Editing a nanobody against a bacterial KTSC domain

The starting design is a nanobody of 121 residues that rests its third binding loop, CDR3, and a little of its framework against a bacterial KTSC domain-containing protein. Every structure and every effect on binding described here is computed, and none has been measured.

The target, possibly one domain of the full protein: MNREPVASSTIVTIGYDEPSQTLEVEFKSGGIYQYYNVPQGLVDGLMQASSKGQFLHYQIKNAYPYSRIG

The starting binder: QVQLVETGGGLVQPGGSLRLSCTASGFTISDYAMNWVRQAPGKGLEWLSGIYGGGGRTYYADSVKGRFTISRDNAKNTLYLQMNSLQPDDTAVYFCARGPASDHIGEMDYWGQGTQVTVSS

This is the structural model for those sequences.
């Protein structure tokens, strides 16, 4: 999946694959995580958020299945 | 020791059906969120469906909703995926994966080895 750099204290890159609804996040701590079944509108909110790390933690992490892939 | 073993994959023609099974050992499947995930050749993982909690609430990805049905048989400690109206784009290795020990949606931490499904005329 292609990921783009973002301005964040905790996140390095974010990618989204709309056909599979899979959000992929590379963290500065070194982990790469995929979050599944994430609708495009929520990803748009994440990209617009002033704190992407807090948005991910409170709006996505506990509402969607996920796995660490790297 | 936690183990998940998928079976029931194979070759099927477009429009056909298959039922996948995932037999769990080392834990009781009704105590955990259970999920199906697939990986098409050269592609990333795609989450398909989950059955969560003691009440067995079910969730589906839009790409399979209406065609796939997740279920479980607690007496056999076995998770199922009924796949109908299969198309070539459904060709993938299919995995079952265990999520959290509650009704909580979260991280999938144990995975089976997968079973191959091939849809080809």
């Amino acid at each position: 999946m292609n990921r783009e750099p973002v301005a964040s204290s905790t996140i390095v890159t974010i990618g989204y694959d709309e056909p599979s609804q899979t959000l992929e996040v590379e963290f500065k701590s070194g982990g790469i995580y995929q979050y599944y079944n994430v609708p495009q509108g929520l990803v748009d909110g994440l990209m617009q958020a002033s704190s992407k790390g807090q948005f991910l933690h409170y709006q996505i992490k506990n509402a969607y299945p996920y796995s660490r892939i790297g | 020791q936690v183990q998940l073993v998928e079976t029931g994959g194979g070759l099927v023609q477009p429009g056909g059906s298959l039922r996948l099974s995932c037999t769990a050992s080392g834990f009781t499947i009704s105590d955990y969120a259970m999920n199906w995930v697939r990986q098409a050749p050269g592609k990333g993982l795609e989450w398909l469906s989950g059955i969560y909690g003691g009440g067995g609430r079910t969730y589906y990805a839009d790409s399979v909703k209406g065609r796939f049905t997740i279920s479980r048989d607690n007496a056999k400690n076995t998770l199922y995926l009924q796949m109908n109206s299969l198309q070539p784009d459904d060709t993938a290795v299919y995995f079952c994966a265990r999520g959290p020990a509650s009704d909580h949606i979260g991280e999938m931490d144990y995975w089976g080895q997968g079973t191959q499904v091939t849809v080809s005329s």

Numbering runs sequentially along each chain, with no antibody scheme. In CDR3, G106 and M108 make backbone hydrogen bonds to the backbone of target Y66, a strand residue. Around them, binder I105 lies against the target's loop residues A63, Y64 and P65, binder E107 against target Y66, and binder M108 against target Y36. From the framework, W47 meets target Y36, N37 and P65, and E46 meets target S20. Each step edits the best design so far, called the reference, and is compared with it.

We begin with I to Q at position 105 and G to L at position 106, changing the residue on the target's A63 to P65 loop and the glycine bonded to its Y66. The binder with these edits is predicted to be a far weaker hit than the reference. It has no reliable placement on the target. A polar glutamine may suit the loop poorly, or leucine may crowd the backbone pairing, but the effects cannot be separated.

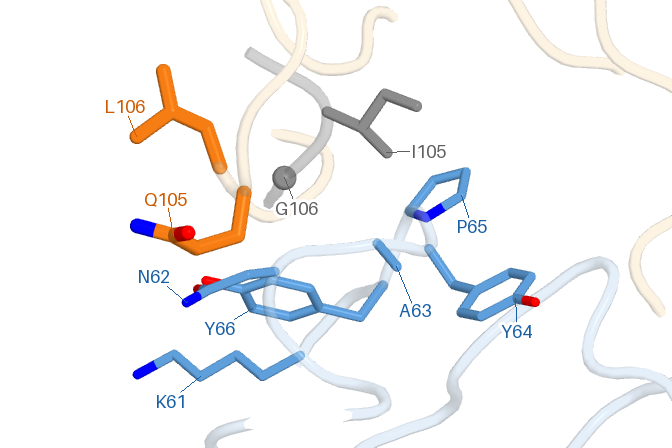
I to Q at position 105 and G to L at position 106, with old side chains in gray, new ones in orange and target K61 to Y66 in blue. Here and below, any dashes link polar atoms that lie close in one sampled model; the text goes by what most predictions agree on, which may be fewer bonds.

Next is M to R at position 108, where methionine touches target Y36 and bonds to target Y66. Relative to the reference, this edit makes the predicted interaction much weaker. The new contacts are uncertain, but a charged side chain is plausibly a poor substitute for a nonpolar one beside the tyrosine ring.

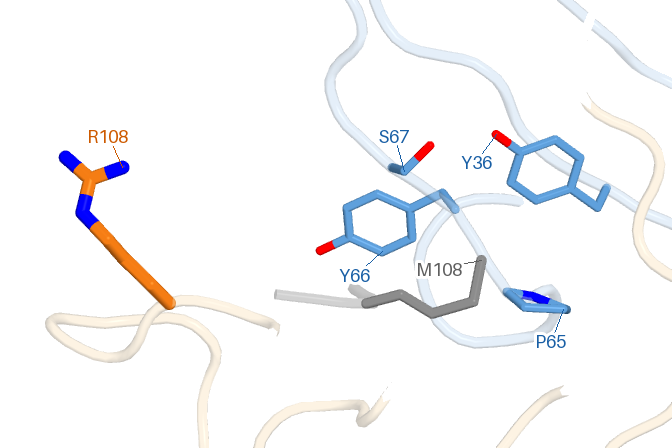
M to R at position 108, overlaid on the reference pose near target Y36, P65 and Y66.

The same methionine on target Y36 then gets a nonpolar replacement, M to I at position 108. The computed call on binding is unfavorable. No dependable pose emerges. Being hydrophobic seems insufficient here, perhaps because isoleucine branches next to the backbone and lacks methionine's flexible reach.

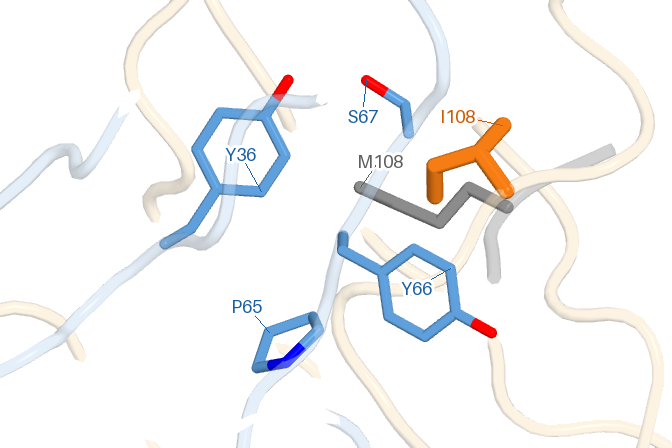
M to I at position 108, overlaid on the reference pose near target Y36, P65 and Y66.

Another step pairs N to L at position 35, in CDR1, with E to V at position 107. The asparagine only grazes target P65, while the glutamate lies against target Y66. My read of the prediction is probably a large loss in affinity. The binder's placement becomes uncertain, so contacts cannot tell us which edit matters.

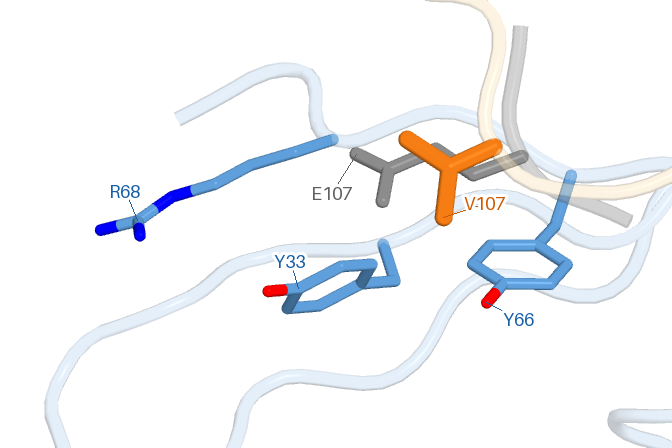
E to V at position 107, overlaid on the reference pose near target Y33, Y66 and R68.

Now come Y to L at position 52, in CDR2, and I to L at position 105. The tyrosine just brushes target P65, and the isoleucine covers target A63, Y64 and P65. This variant is predicted to engage the target far more strongly than the reference does, and it becomes the new reference, with both edits carried forward.

Binder L52 has no consistent contact with the target, while L105 rests on target Y64 and P65. Next door, binder H104 now leans on target N62 and hydrogen bonds to its backbone, and framework E46 leaves target S20. Leucine branches farther from the backbone than isoleucine, which might let CDR3 settle differently, though removing the bulky tyrosine could matter just as much.

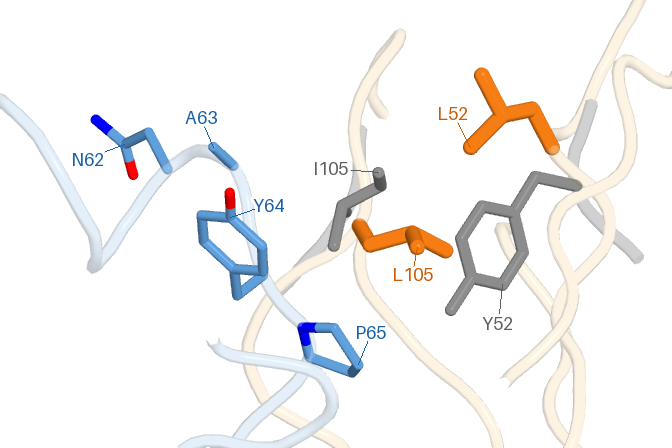
I to L at position 105 and Y to L at position 52, with target N62 to P65.

The next edits are L to V at position 105, which sits on target Y64 and P65, and E to G at position 107, which sits on target Y66. The resulting binder is modelled as a far weaker hit than the reference. V105 touches target A63 and Y64, G107 hardly reaches target Y66, and binder H104 loses its hold on target N62. Trimming both side chains probably takes away useful packing, and glycine may also loosen the loop.

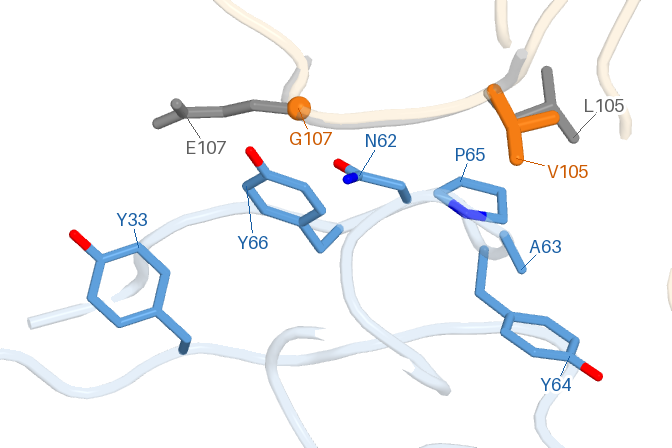
L to V at position 105 and E to G at position 107, with target Y33 and N62 to Y66.

M to V at position 108 revisits the methionine that meets target Y36 and Y66. Compared with the reference, it makes the computed interaction much weaker, and no clear binding arrangement appears. Valine shares isoleucine's early branch and is shorter still, which fits the idea that this position needs reach.

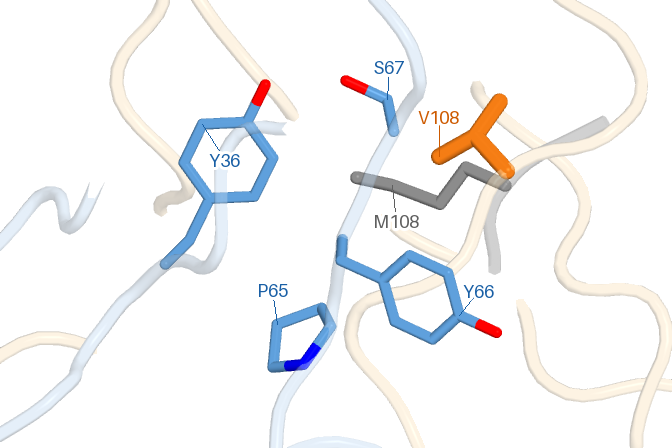
M to V at position 108, overlaid on the reference pose near target Y36, P65 and Y66.

L to Y at position 105 arrives together with G to P at position 106, replacing the leucine on target Y64 and P65 and the glycine paired with target Y66. For predicted binding, the call is strongly unfavorable. The pose is unresolved. Proline has no backbone NH and restricts the chain's shape, so it could disrupt the pairing, although this step does not isolate it.

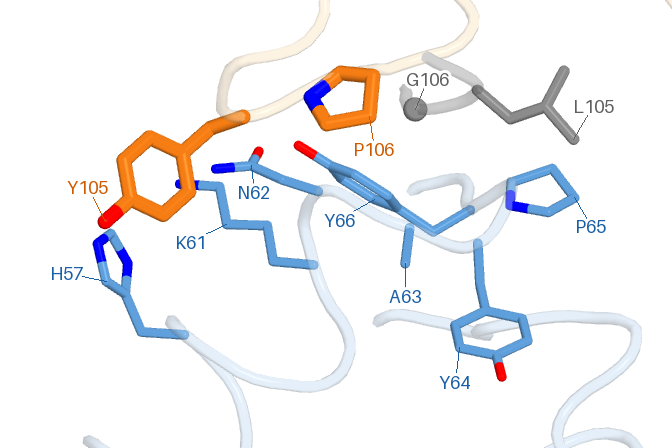
L to Y at position 105 and G to P at position 106, overlaid on the reference pose near target H57 and K61 to Y66.

G to Y at position 106 and E to S at position 107 both alter partners of target Y66, one bonding to its backbone and the other lying against it. I read the prediction as probably a steep drop in affinity. There is no trustworthy pose to inspect. Added bulk at 106 and reduced packing at 107 are both possible causes.

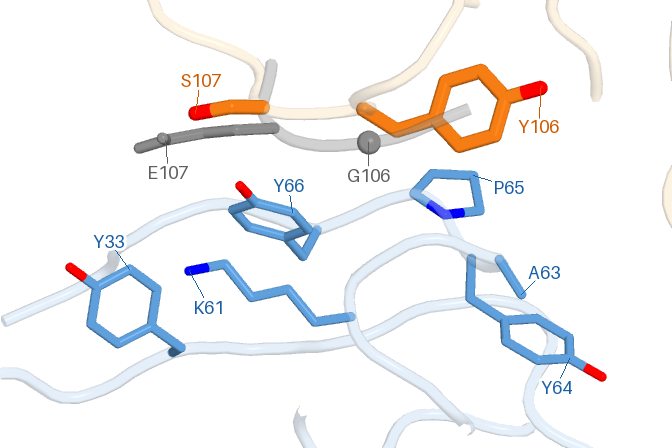
G to Y at position 106 and E to S at position 107, with target Y33, K61 and A63 to Y66.

The following step makes H to F at position 104 and G to H at position 106, whose old residues bond to the backbones of target N62 and Y66, respectively. The variant is expected to engage the target far less strongly than the reference does. Its contacts cannot be assigned with confidence. Phenylalanine keeps a ring but lacks histidine's hydrogen-bonding nitrogens, which may add to any cost of replacing glycine.

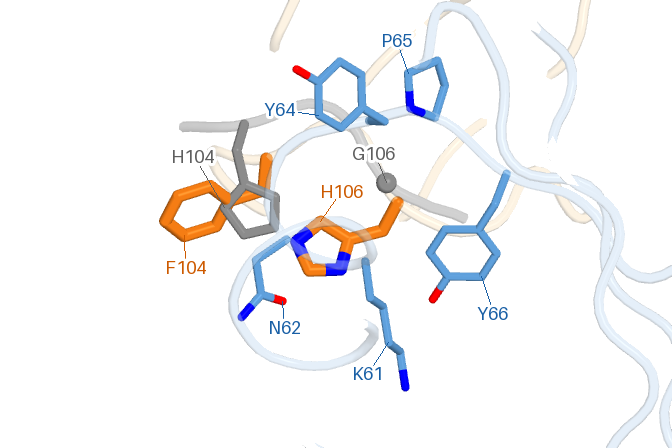
H to F at position 104 and G to H at position 106, with target K61, N62 and Y64 to Y66.

G to Y at position 106 is then combined with M to L at position 108. Both old residues bond to target Y66, and the methionine also touches target Y36. This binder is predicted to be a much weaker hit than the reference.

Here the backbone bonds to target Y66 survive, L108 still meets target Y36, and Y106 lies on target Y64 and P65. In the framework, L45 gains a backbone hydrogen bond to target T22 and E46 returns to target S20. However, binder H104 lets go of target N62, and L105 comes off target P65. The binder may be shifting to accommodate the edits, picking up contacts that do not make up for those it loses.

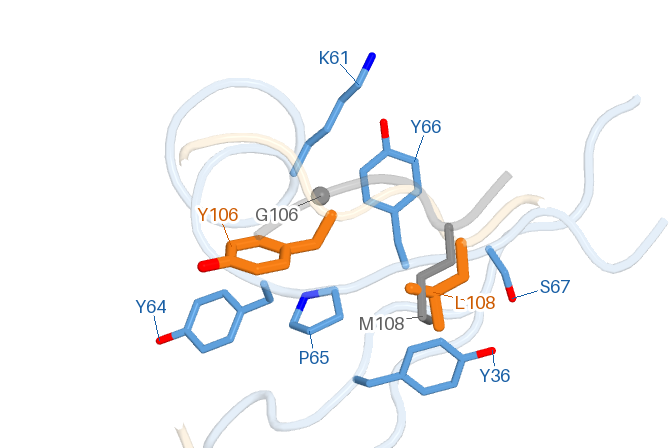
G to Y at position 106 and M to L at position 108, with target Y36, K61 and Y64 to S67.

H to L at position 104 and M to W at position 108 change the histidine on target N62 and the methionine on target Y36. Relative to the reference, they make the modelled interaction far weaker. The binder finds no convincing seat. Leucine cannot supply a side-chain hydrogen bond, and tryptophan may be too large and rigid for methionine's place, so either could contribute.

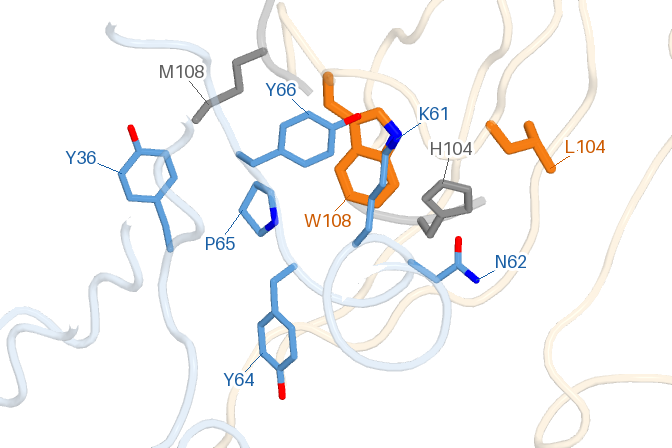
H to L at position 104 and M to W at position 108, with target Y36, N62 and Y64 to Y66.

G to R at position 106 changes only the glycine paired with target Y66. The computed verdict on binding is strongly unfavorable, and the placement is unreliable. With no second edit involved, this suggests that glycine's small size or backbone freedom matters, though arginine's charge near target K61 could also play a part.

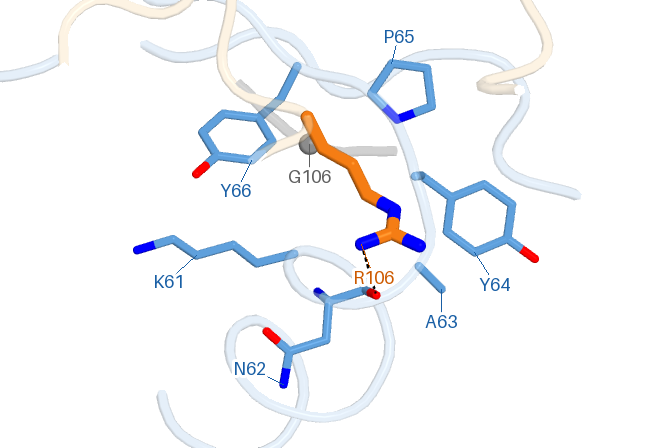
G to R at position 106, with target K61 to Y66.

G to I at position 106 puts an uncharged side chain on that same partner of target Y66. My read is probably a large loss in predicted affinity. Again the pose is uncertain. Charge cannot explain this result, so crowding or restricted backbone geometry is the likelier common cause.

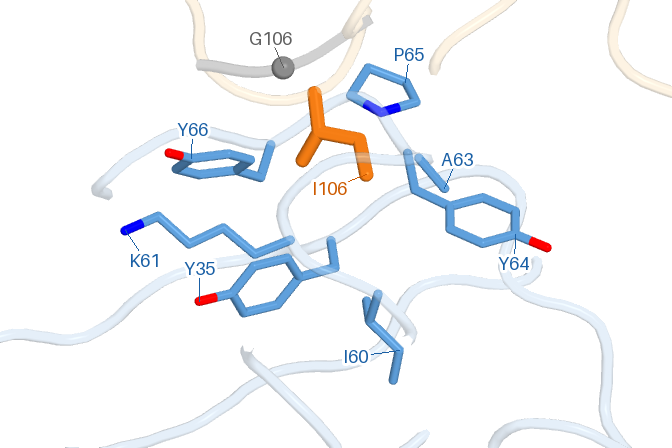
G to I at position 106, overlaid on the reference pose near target Y35, I60, K61 and A63 to Y66.

L to Y at position 105 is now paired with E to I at position 107, replacing the leucine on target Y64 and P65 and the glutamate on target Y66. The variant is predicted to engage the target far less strongly than the reference does. Yet Y105 covers target A63, Y64 and P65, and I107 still rests on target Y66. The contacts do not explain the result.

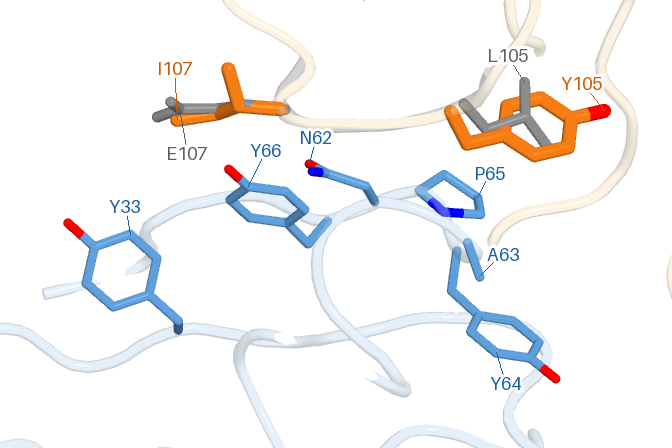
L to Y at position 105 and E to I at position 107, with target Y33 and N62 to Y66.

L to F at position 105 changes only the leucine on target Y64 and P65. The binder with this edit is predicted to be a stronger hit than the reference, and takes its place. F105 keeps the same partners, and binder M108 now presses against target Y66 as well as bonding to it. A flat, nonpolar ring plausibly fits the tyrosine and proline surfaces better than leucine does. Tyrosine at 105 differs by just a hydroxyl, but it only appears alongside other edits, so we cannot tell whether that hydroxyl is a problem.

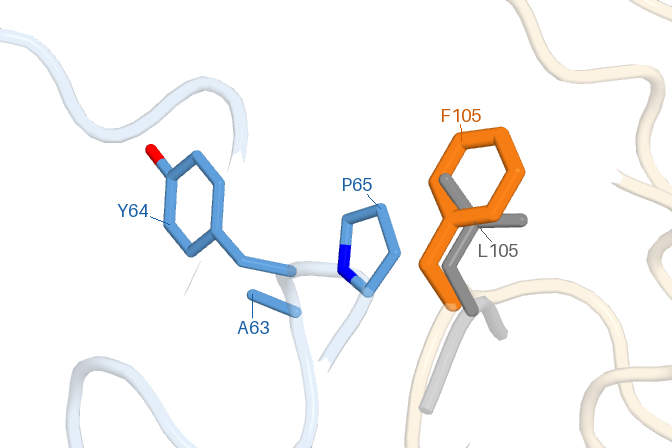
L to F at position 105, with target A63, Y64 and P65.

The best design overall carries Y to L at position 52 and, by way of leucine, I to F at position 105. It is predicted to bind far better than the start, and its interface is modelled with confidence.

Its sequence: QVQLVETGGGLVQPGGSLRLSCTASGFTISDYAMNWVRQAPGKGLEWLSGILGGGGRTYYADSVKGRFTISRDNAKNTLYLQMNSLQPDDTAVYFCARGPASDHFGEMDYWGQGTQVTVSS

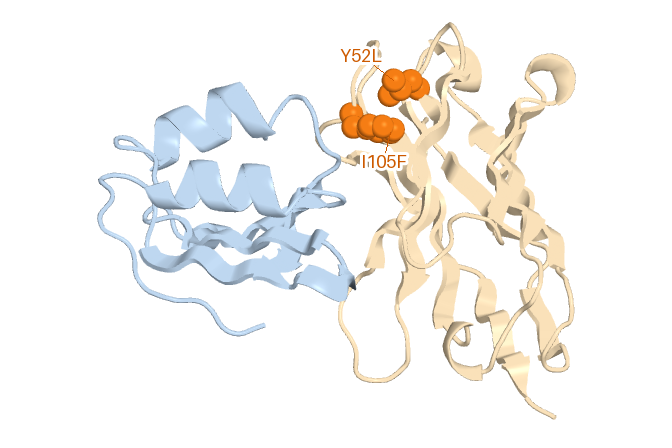
The whole final complex, with the target in pale blue, the binder in pale orange and the side chains that differ from the start as orange spheres.

What the predictions favor against this target is a CDR3 that pairs its backbone with target Y66 and fits side chains around that pairing. They prefer glycine at binder position 106 and a long, flexible methionine at 108, which ends up against target Y36, P65 and Y66. At 105 they favor a nonpolar side chain on target Y64 and P65, with phenylalanine ahead of leucine. The best design also keeps H104 hydrogen bonded to target N62, E107 against target Y66, and framework W47 over target Y36, N37 and P65, although none of these, nor L52, is tested alone.

The predictions argue against adding a side chain at 106, and against arginine or the early-branching isoleucine and valine at 108. Replacing H104 or E107 also calls for caution, since every combination that does so is predicted to bind far more weakly.